# Tuning a nanobody against a bacterial 8-oxo-dGTP diphosphatase

Target enzyme: MKVVKVTGAIIQNKNKFLICRRGPNEKASGYWEFPGGKLELNETLEDCMLRELKEELCIDGVLHSLYDNYSFKAKEVTYDLYFFRIKKYHGKLTKTVHDAIKWVELKDFDNYSFLPGDEPLITKLKKDDNI

Starting nanobody: QVQLVESGGGLVQAGGSLRLSCAASGSSLNFFDVGWYRQAPGKERELVAAIVFKRTLKYADSVKGRFTISRDNAKNTVYLQMNSLKPEDTAVYYCNFKDVFLKVPEGGDDNYWGKGTPVTVSS

Backbone model:
């Protein structure tokens, strides 16, 4: 059974969360997501999260905590998704592969079509009284 | 393995109606943008109707107002209701599922196609 581990970043400023729209050259182009990517050989999940923030957004992030982790089985692959809260970051947010980035309140998320794989996270965020 | 099986095609007189079905197995409809394409002899395959971004409906101009795409997630099935059929609608109709579930594909093709169901509209 093949396992693919994927990280995603929860970047929050007050009541707004950073969401990113997948660009025209990406799978599922036009869908919105929490930025991140696939775990690479010989790196930790934390290293993967920080690397993806640098690659996709040009920022150096500081991790707070693992917020959510869930899995899906598709075909013969298990996808393990890991979502980290980002404590703070240094650098100017600069999109590299996304064609839009936005700061959006949870109550407005219904105006955006997210990757189906990110929907369980959104459901948890909307129910979280401490967020 | 995702598999798509179309049904409901056939011969119909102009002005008639048909309902095409596409039953999916091996994965949930929720993981896909879904659509119907058609290919007439000697022509390229063209989009007929699609549901993208969960609920955004797209239609070819030539079928708008006459065809309706829908889906039933409980039956894992996509439908194309074709009304007011014209001889120009004669084609093989293909169901298409495009994987949009995760940013990271398993590898291979993101598109799944059925074998097609022929539709002939006589004058």
């Amino acid at each position: 059974m093949k396992v693919v581990k994927v990280t995603g970043a929860i970047i929050q400023n007050k009541n707004k969360f950073l969401i990113c729209r997948r660009g025209p050259n990406e799978k599922a182009s036009g869908y919105w997501e929490f930025p991140g990517g696939k775990l690479e050989l010989n790196e930790t999940l934390e290293d993967c999260m920080l690397r993806e923030l640098k690659e996709e957004l040009c920022i150096d992030g500081v991790l707070h905590s693992l917020y959510d982790n869930y899995s899906f089985k598709a075909k013969e692959v298990t996808y393990d998704l890991y979502f980290f809260r980002i404590k703070k970051y240094h650098g100017k947010l600069t999109k590299t592969v996304h064609d839009a980035i936005k700061w959006v309140e949870l109550k407005d998320f219904d105006n955006y079509s997210f990757l189906p794989g990110d929907e369980p996270l959104i459901t948890k965020l909307k129910k979280d009284d401490n967020i | 393995q995702v598999q798509l099986v179309e049904s409901g095609g056939g011969l119909v007189q102009a002005g008639g109606s048909l309902r095409l079905s596409c039953a999916a197995s091996g994965s949930s409809l929720n993981f896909f943008d879904v659509g119907w394409y058609r290919q007439a002899p000697g022509k390229e395959r063209e989009l007929v109707a699609a549901i993208v971004f969960k609920r955004t409906l797209k239609y070819a101009d030539s079928v708008k107002g006459r065809f309706t795409i829908s889906r039933d997630n409980a039956k894992n099935t996509v439908y194309l209701q074709m009304n007011s059929l014209k001889p120009e609608d004669t084609a093989v109709y293909y169901c298409n599922f495009k994987d949009v579930f995760l940013k990271v594909p398993e590898g291979g093709d993101d598109n799944y196609w059925g074998k097609g169901t022929p539709v002939t509209v006589s004058s």

The site on the target mixes nonpolar patches (Tyr31, Phe72, Tyr79, Leu81, Pro116) with charged residues (Lys27, Glu33, Lys75, Glu119). The binder reaches it mainly through its CDR3 loop, with help from CDR1 and CDR2. All structures and outcomes here are computed, not measured. Every substitution is in the binder, and each step starts from the current lead, the best design so far.

## Step 1

Problem: Binder Pro105, in CDR3, rests against target Lys27. What is the likely effect of P105T?

Solution: A large predicted gain in binding, so P105T is carried forward. Thr105 hydrogen-bonds to target Lys27, whose charged tip probably prefers a polar partner to proline's ring.

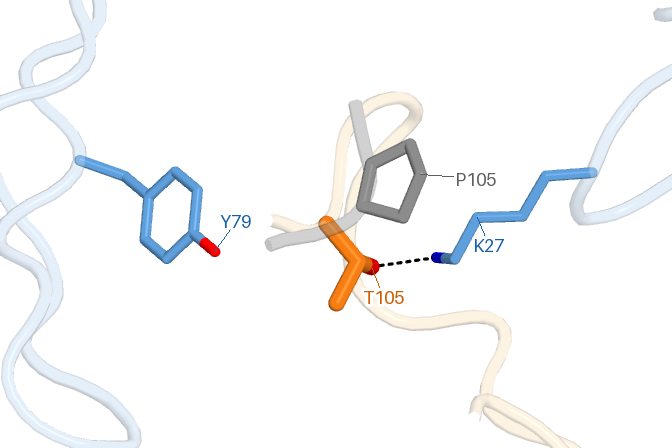
P105T is shown near target Lys27 and Tyr79, with the old side chain gray, the new one orange and target residues blue. These views use one predicted model apiece and draw its polar contacts as dashes; some don't hold up in repeat predictions, and the text doesn't count them.

## Step 2

Problem: Binder Phe53, in CDR2, contacts target Gly30, Tyr31 and Ser113. In CDR3, Val100 meets target Ala28 and Tyr31, Gly108 has no lasting partner, and Tyr112 grazes target Lys75. Should F53G/V100I/G108N/Y112I bind worse than the current lead?

Solution: Yes, it is predicted to bind far worse. No reliable bound structure emerges, and no single substitution can be blamed.

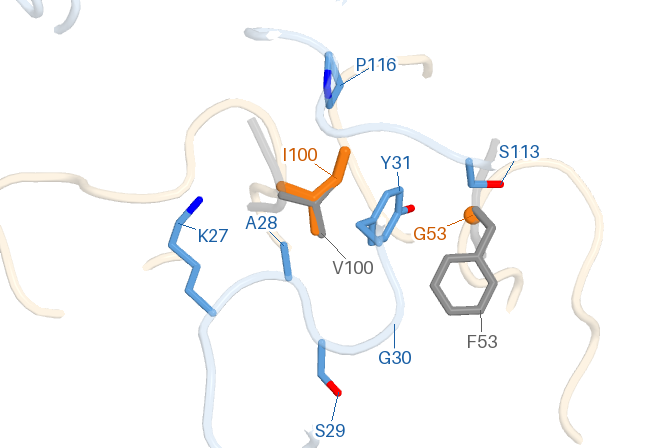
V100I and F53G are shown near target Ala28, Gly30 and Tyr31.

## Step 3

Problem: Binder Phe101, in CDR3, lies against target Phe72, Pro116 and Gly117, with a backbone hydrogen bond to the last. How does F101L affect the bound state?

Solution: The modelled complex is stabilised, and F101L joins the lead. Leu101 keeps everything but the packing against target Gly117, while binder Lys103 gains a backbone hydrogen bond to target Arg22. The smaller side chain may let the loop settle better.

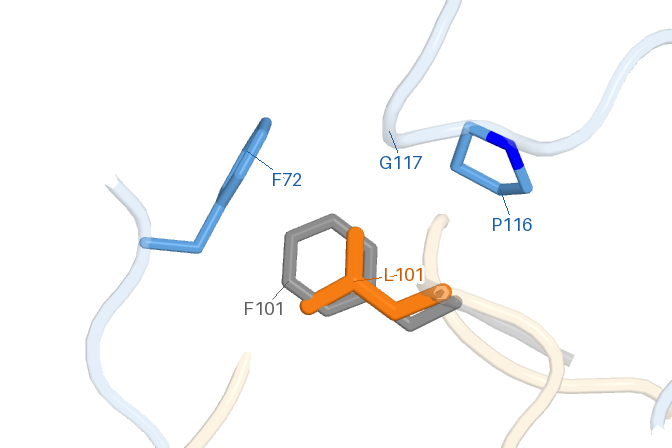
F101L is shown with target Phe72, Pro116 and Gly117.

## Step 4

Problem: Binder Leu101 touches target Phe72 and Pro116 and bonds to the Gly117 backbone. What is L101I likely to do?

Solution: A loss in binding is predicted. Ile101 keeps those contacts, though binder Glu106 loses its packing against target Tyr79. Branching next to the backbone may suit this loop less well.

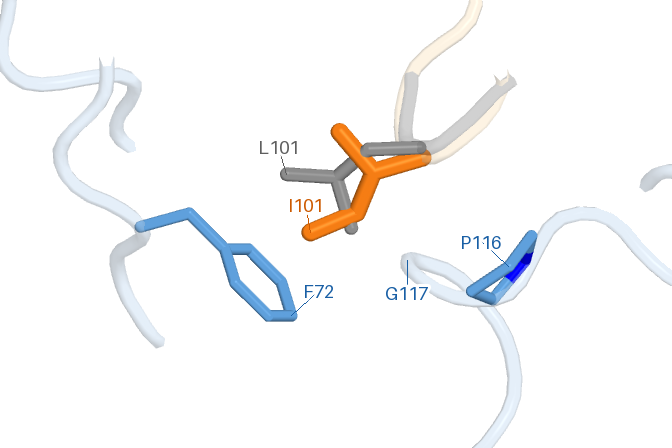
L101I is shown with target Phe72, Pro116 and Gly117.

## Step 5

Problem: Binder Val100 nestles among target Ala28, Tyr31 and Pro116. Should V100G bind worse than the current lead?

Solution: Yes, far worse in the prediction. Gly100 makes a backbone hydrogen bond to target Ala28, but its neighbour Leu101 loses hold of target Phe72 and Gly117. Valine probably both fills space and steadies the loop.

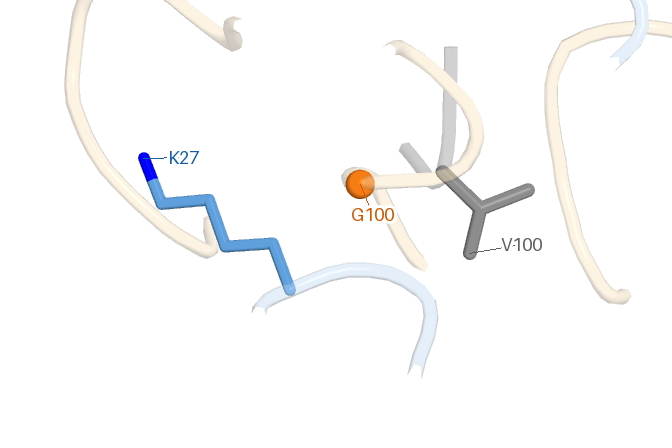
V100G is shown near target Lys27, with the old binder laid onto the new pose.

## Step 6

Problem: Binder Phe53 sits by target Tyr31, and binder Leu101 by target Pro116. Further along CDR3, Leu102 contacts target Lys27, Phe72, Tyr79 and Leu81, and Asp110 touches target Lys27. How does F53W/L101Y/L102N/D110G affect the bound state?

Solution: It is predicted to be greatly destabilised, with no dependable pose. Crowding by larger rings or the loss of leucine's nonpolar surface could contribute, but these cannot be separated.

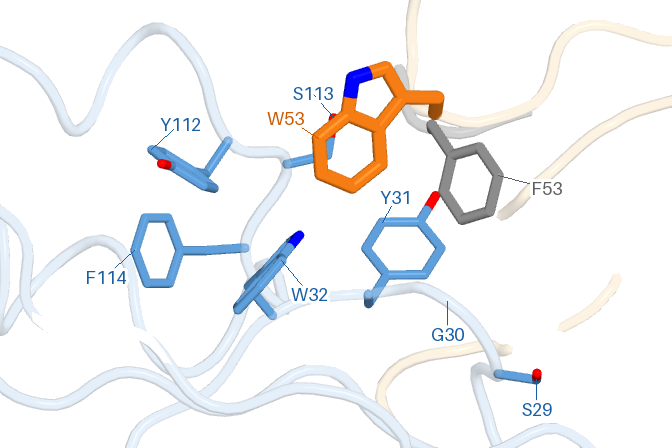
F53W is laid onto the earlier pose near target Gly30, Tyr31 and Ser113.

## Step 7

Problem: Binder Ser28 and Leu29 (CDR1) and Thr56 (CDR2) make no persistent contact, while Asp99 (CDR3) forms a salt bridge with target Lys27. What is the likely effect of S28N/L29I/T56D/D99L?

Solution: A predicted gain, and all four are carried forward. The first three still have no regular partner, and Leu99 only brushes target Ala74 and Lys75. Binder Asp110 now forms salt bridges with target Lys27 and Lys75, which may explain the gain, though the credit belongs to the group.

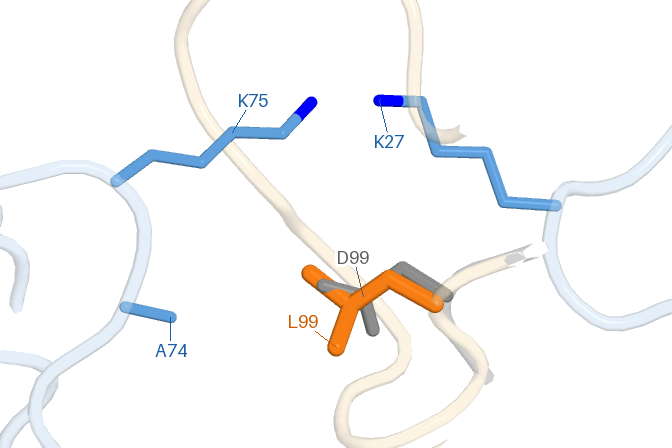
D99L is shown with target Lys27, Ala74 and Lys75.

## Step 8

Problem: Binder Phe53 covers target Ser29 to Tyr31. In CDR3, Val104 touches target Lys38, Asp109 hydrogen-bonds to target Lys75, and Asp110 pairs with target Lys27 and Lys75. Should F53I/V104P/D109E/D110Y bind worse than the current lead?

Solution: Yes, it is expected to bind far worse, and its placement is uncertain. Losing the charge at 110 or constraining the loop with proline are possible causes, neither tested alone.

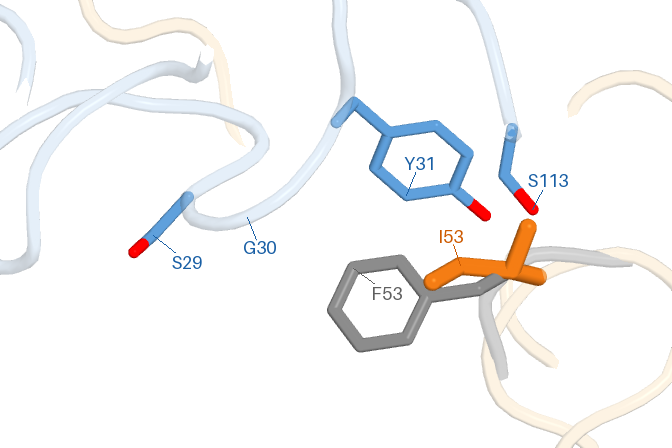
F53I is laid onto the earlier pose near target Ser29, Gly30 and Tyr31.

## Step 9

Problem: Binder Asp33, in CDR1, leans on target Tyr31 and hydrogen-bonds to it. How would you characterise the impact of D33G?

Solution: The computed bound state is strongly destabilised. Gly33 keeps neither contact, suggesting that aspartate's hold on this tyrosine is an important anchor.

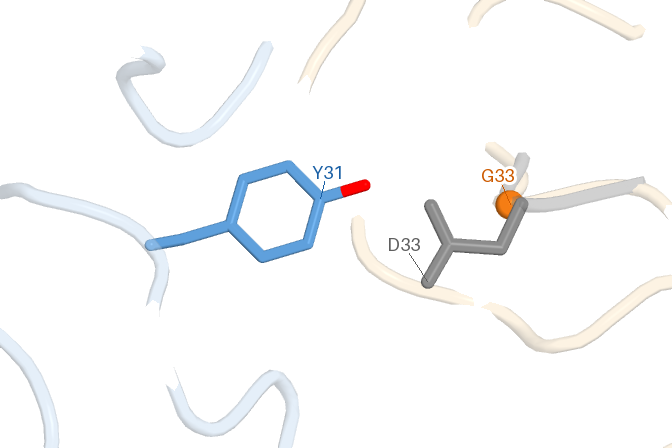
D33G is shown with target Tyr31.

## Step 10

Problem: Binder Leu101 still sits against target Phe72 and Pro116. What is the likely effect of L101V?

Solution: A predicted loss in binding. The contacts are unchanged and do not explain it. Valine, like isoleucine, branches next to the backbone, which may be the shared drawback.

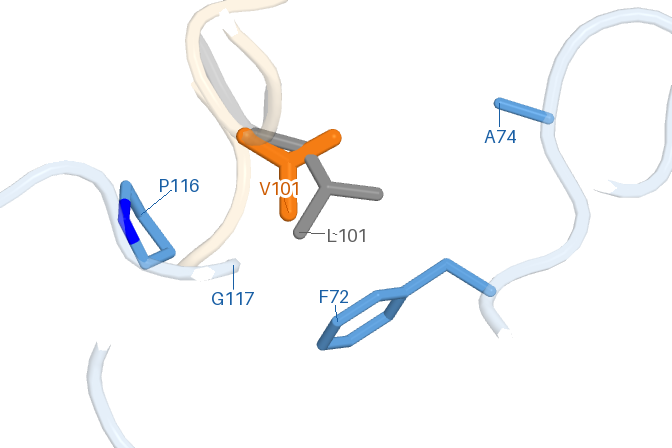
L101V is shown with target Phe72, Ala74 and Pro116.

## Step 11

Problem: Binder Leu102 presses against target Tyr79 and Leu81. Should L102P bind worse than the current lead?

Solution: Yes, much weaker binding is predicted. Pro102 reaches target Tyr79 but not Leu81, and binder Thr105 loses its contact with that tyrosine. Proline is probably too short and may also bend the loop.

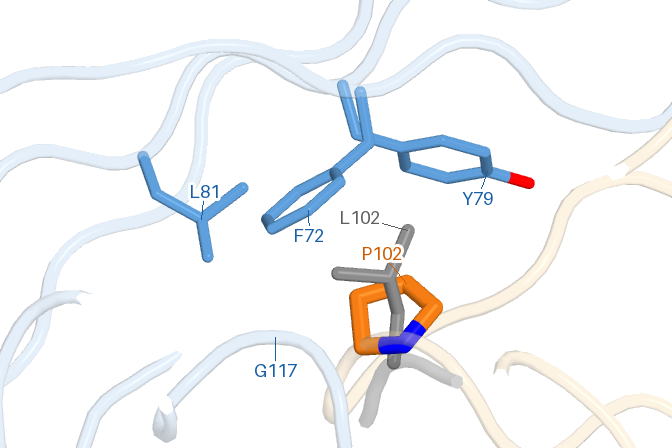
L102P is shown with target Phe72, Tyr79 and Leu81.

## Step 12

Problem: Binder Phe53 covers target Ser29, Gly30 and Tyr31, with backbone hydrogen bonds to target Tyr31 and Ser113. How does F53S affect the bound state?

Solution: The modelled complex is destabilised. Ser53 keeps the hydrogen bonds but lies against only target Tyr31, so lost nonpolar coverage is the likely cost.

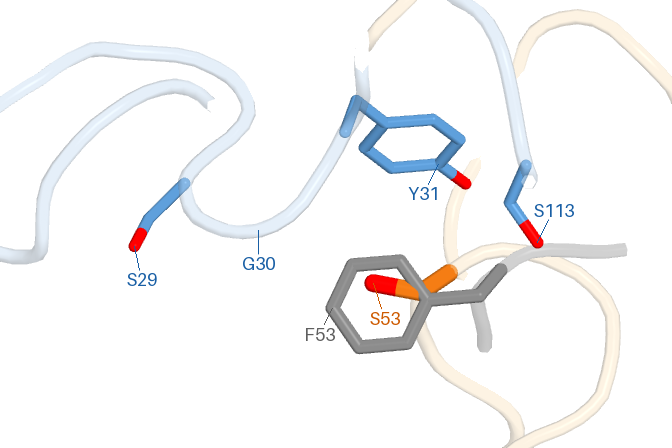
F53S is shown with target Ser29, Gly30, Tyr31 and Ser113.

## Step 13

Problem: Binder Asp109 hydrogen-bonds through its backbone to target Lys75. What is D109E likely to do?

Solution: Binding is predicted to weaken. Glu109 keeps the bond and the charge, while binder Glu106 loses contact with target Val77. The longer side chain may shift the loop, but the contacts leave the cause unclear.

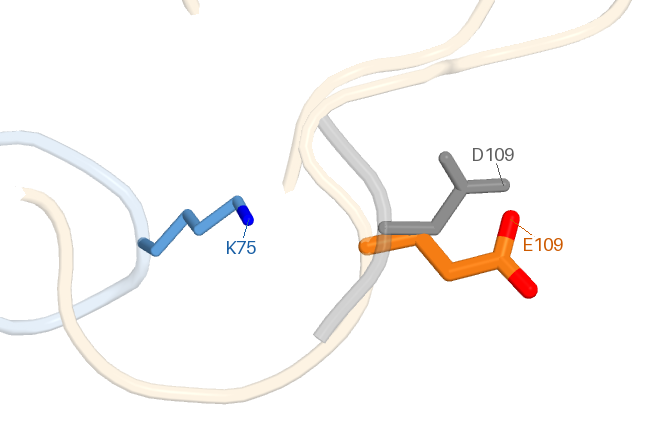
D109E is shown with target Lys75.

## Step 14

Problem: Binder Phe53 still spans target Ser29 to Tyr31. Should F53I alone bind worse than the current lead?

Solution: No, predicted binding is about the same, and the lead keeps Phe53. Ile53 retains both backbone hydrogen bonds and covers target Gly30 and Tyr31. Compared with serine, this suggests that nonpolar bulk matters more than an aromatic ring.

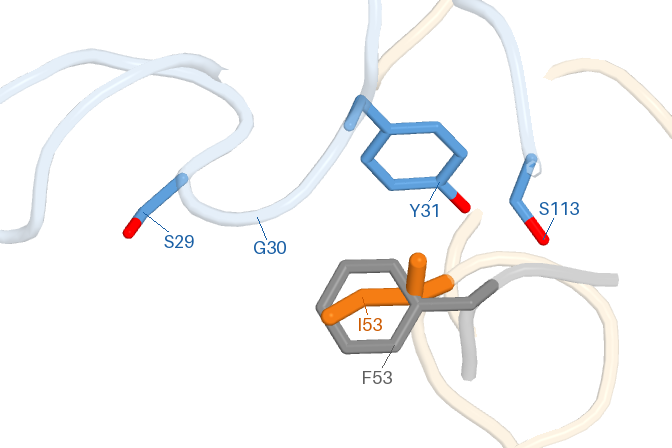
F53I is shown with target Ser29, Gly30, Tyr31 and Ser113.

## Step 15

Problem: Binder Leu101 contacts target Phe72, Pro116 and the Gly117 backbone. How would you characterise the impact of L101F in the current lead?

Solution: The predicted bound state is greatly destabilised. Phe101 adds packing against target Gly117, but binder Phe31, Glu106 and Asp110 lose contacts with target Phe72, Tyr79 and Lys75, respectively. The ring may displace its surroundings, consistent with step 3.

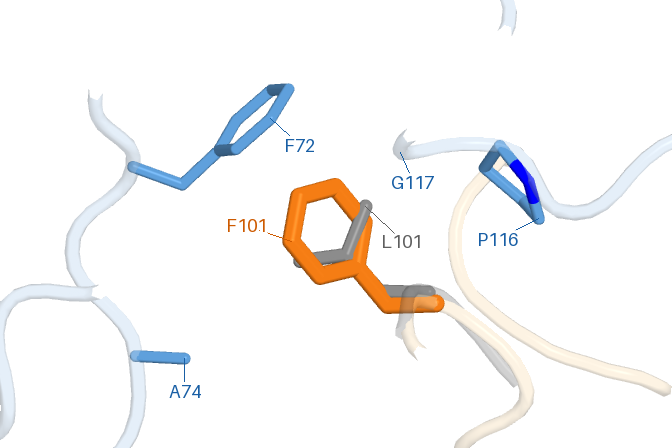
L101F is shown with target Phe72, Pro116 and Gly117.

## Step 16

Problem: Binder Leu102 lies across target Tyr79 and Leu81. What is the likely effect of L102A?

Solution: A large predicted loss. Ala102 merely skims target Tyr79 and Leu115, and binder Thr105 and Glu106 stop packing against that tyrosine. As with proline, a short side chain seems to leave this patch unfilled.

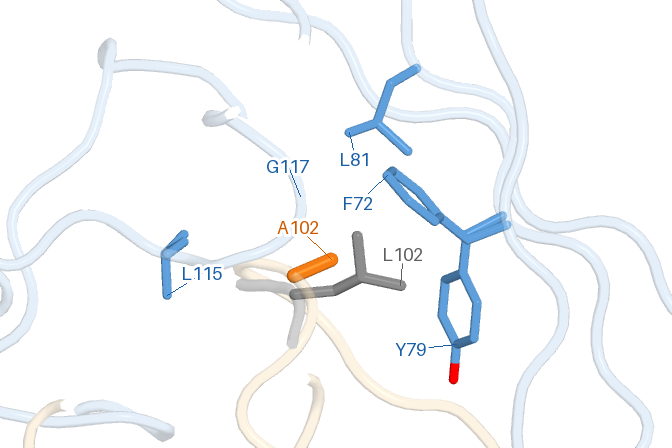
L102A is shown with target Tyr79, Leu81 and Leu115.

## Step 17

Problem: Binder Lys103, in CDR3, forms a salt bridge with target Glu33, hydrogen-bonds to target Arg22 and Phe34, and touches target Val6 and Gly36. Should K103D bind worse than the current lead?

Solution: Yes, it is computed to bind far worse. Asp103 pairs with target Arg22 but sits near negatively charged target Glu33. Repulsion and the loss of lysine's reach probably outweigh the new salt bridge.

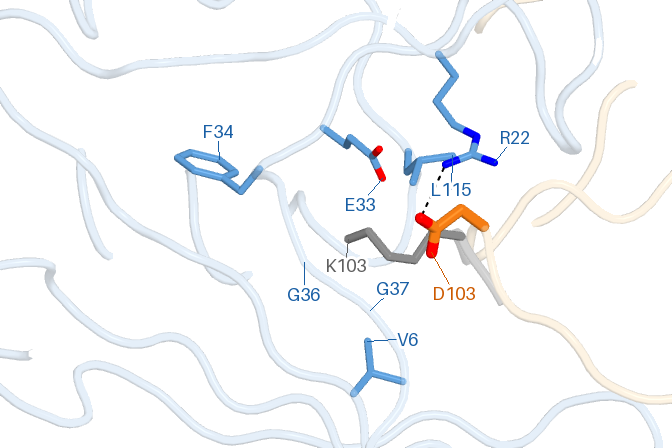
K103D is shown with target Arg22, Glu33 and Phe34.

## What this target wants

The best design carries S28N/L29I/T56D/D99L/F101L/P105T and is predicted to bind far better than the start.

Final nanobody: QVQLVESGGGLVQAGGSLRLSCAASGSNINFFDVGWYRQAPGKERELVAAIVFKRDLKYADSVKGRFTISRDNAKNTVYLQMNSLKPEDTAVYYCNFKLVLLKVTEGGDDNYWGKGTPVTVSS

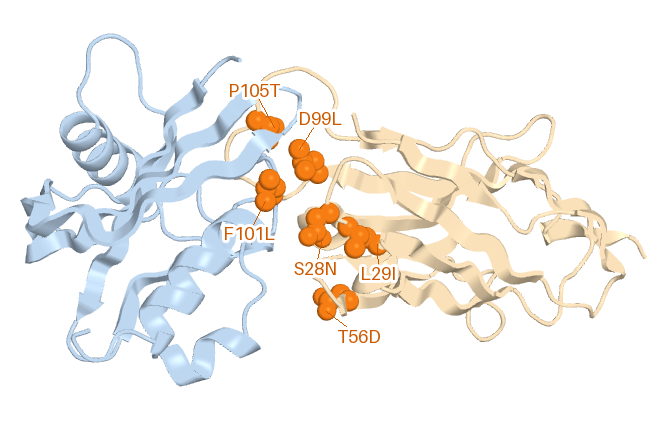
The final complex shows the target in pale blue, the binder in pale orange and the substituted side chains as orange spheres.

The predictions favor a nonpolar core in the binder's CDR3: Val100 against target Ala28 and Tyr31, Leu101 against target Phe72 and Pro116, and Leu102 across target Tyr79 and Leu81. Around it they favor matched polar partners, with Lys103 reaching target Glu33 and Thr105 bonding to target Lys27. Binder Glu106 and Asp110 also pair with target lysines, although neither is tested alone. From the other loops, target Tyr31 is best served by binder Asp33 and a bulky nonpolar residue, phenylalanine or isoleucine, at binder position 53.

In the binder, the predictions disfavor glycine at 33 or 100, serine at 53, phenylalanine or branching next to the backbone at 101, short side chains at 102, a negative charge at 103, and lengthening Asp109 to glutamate.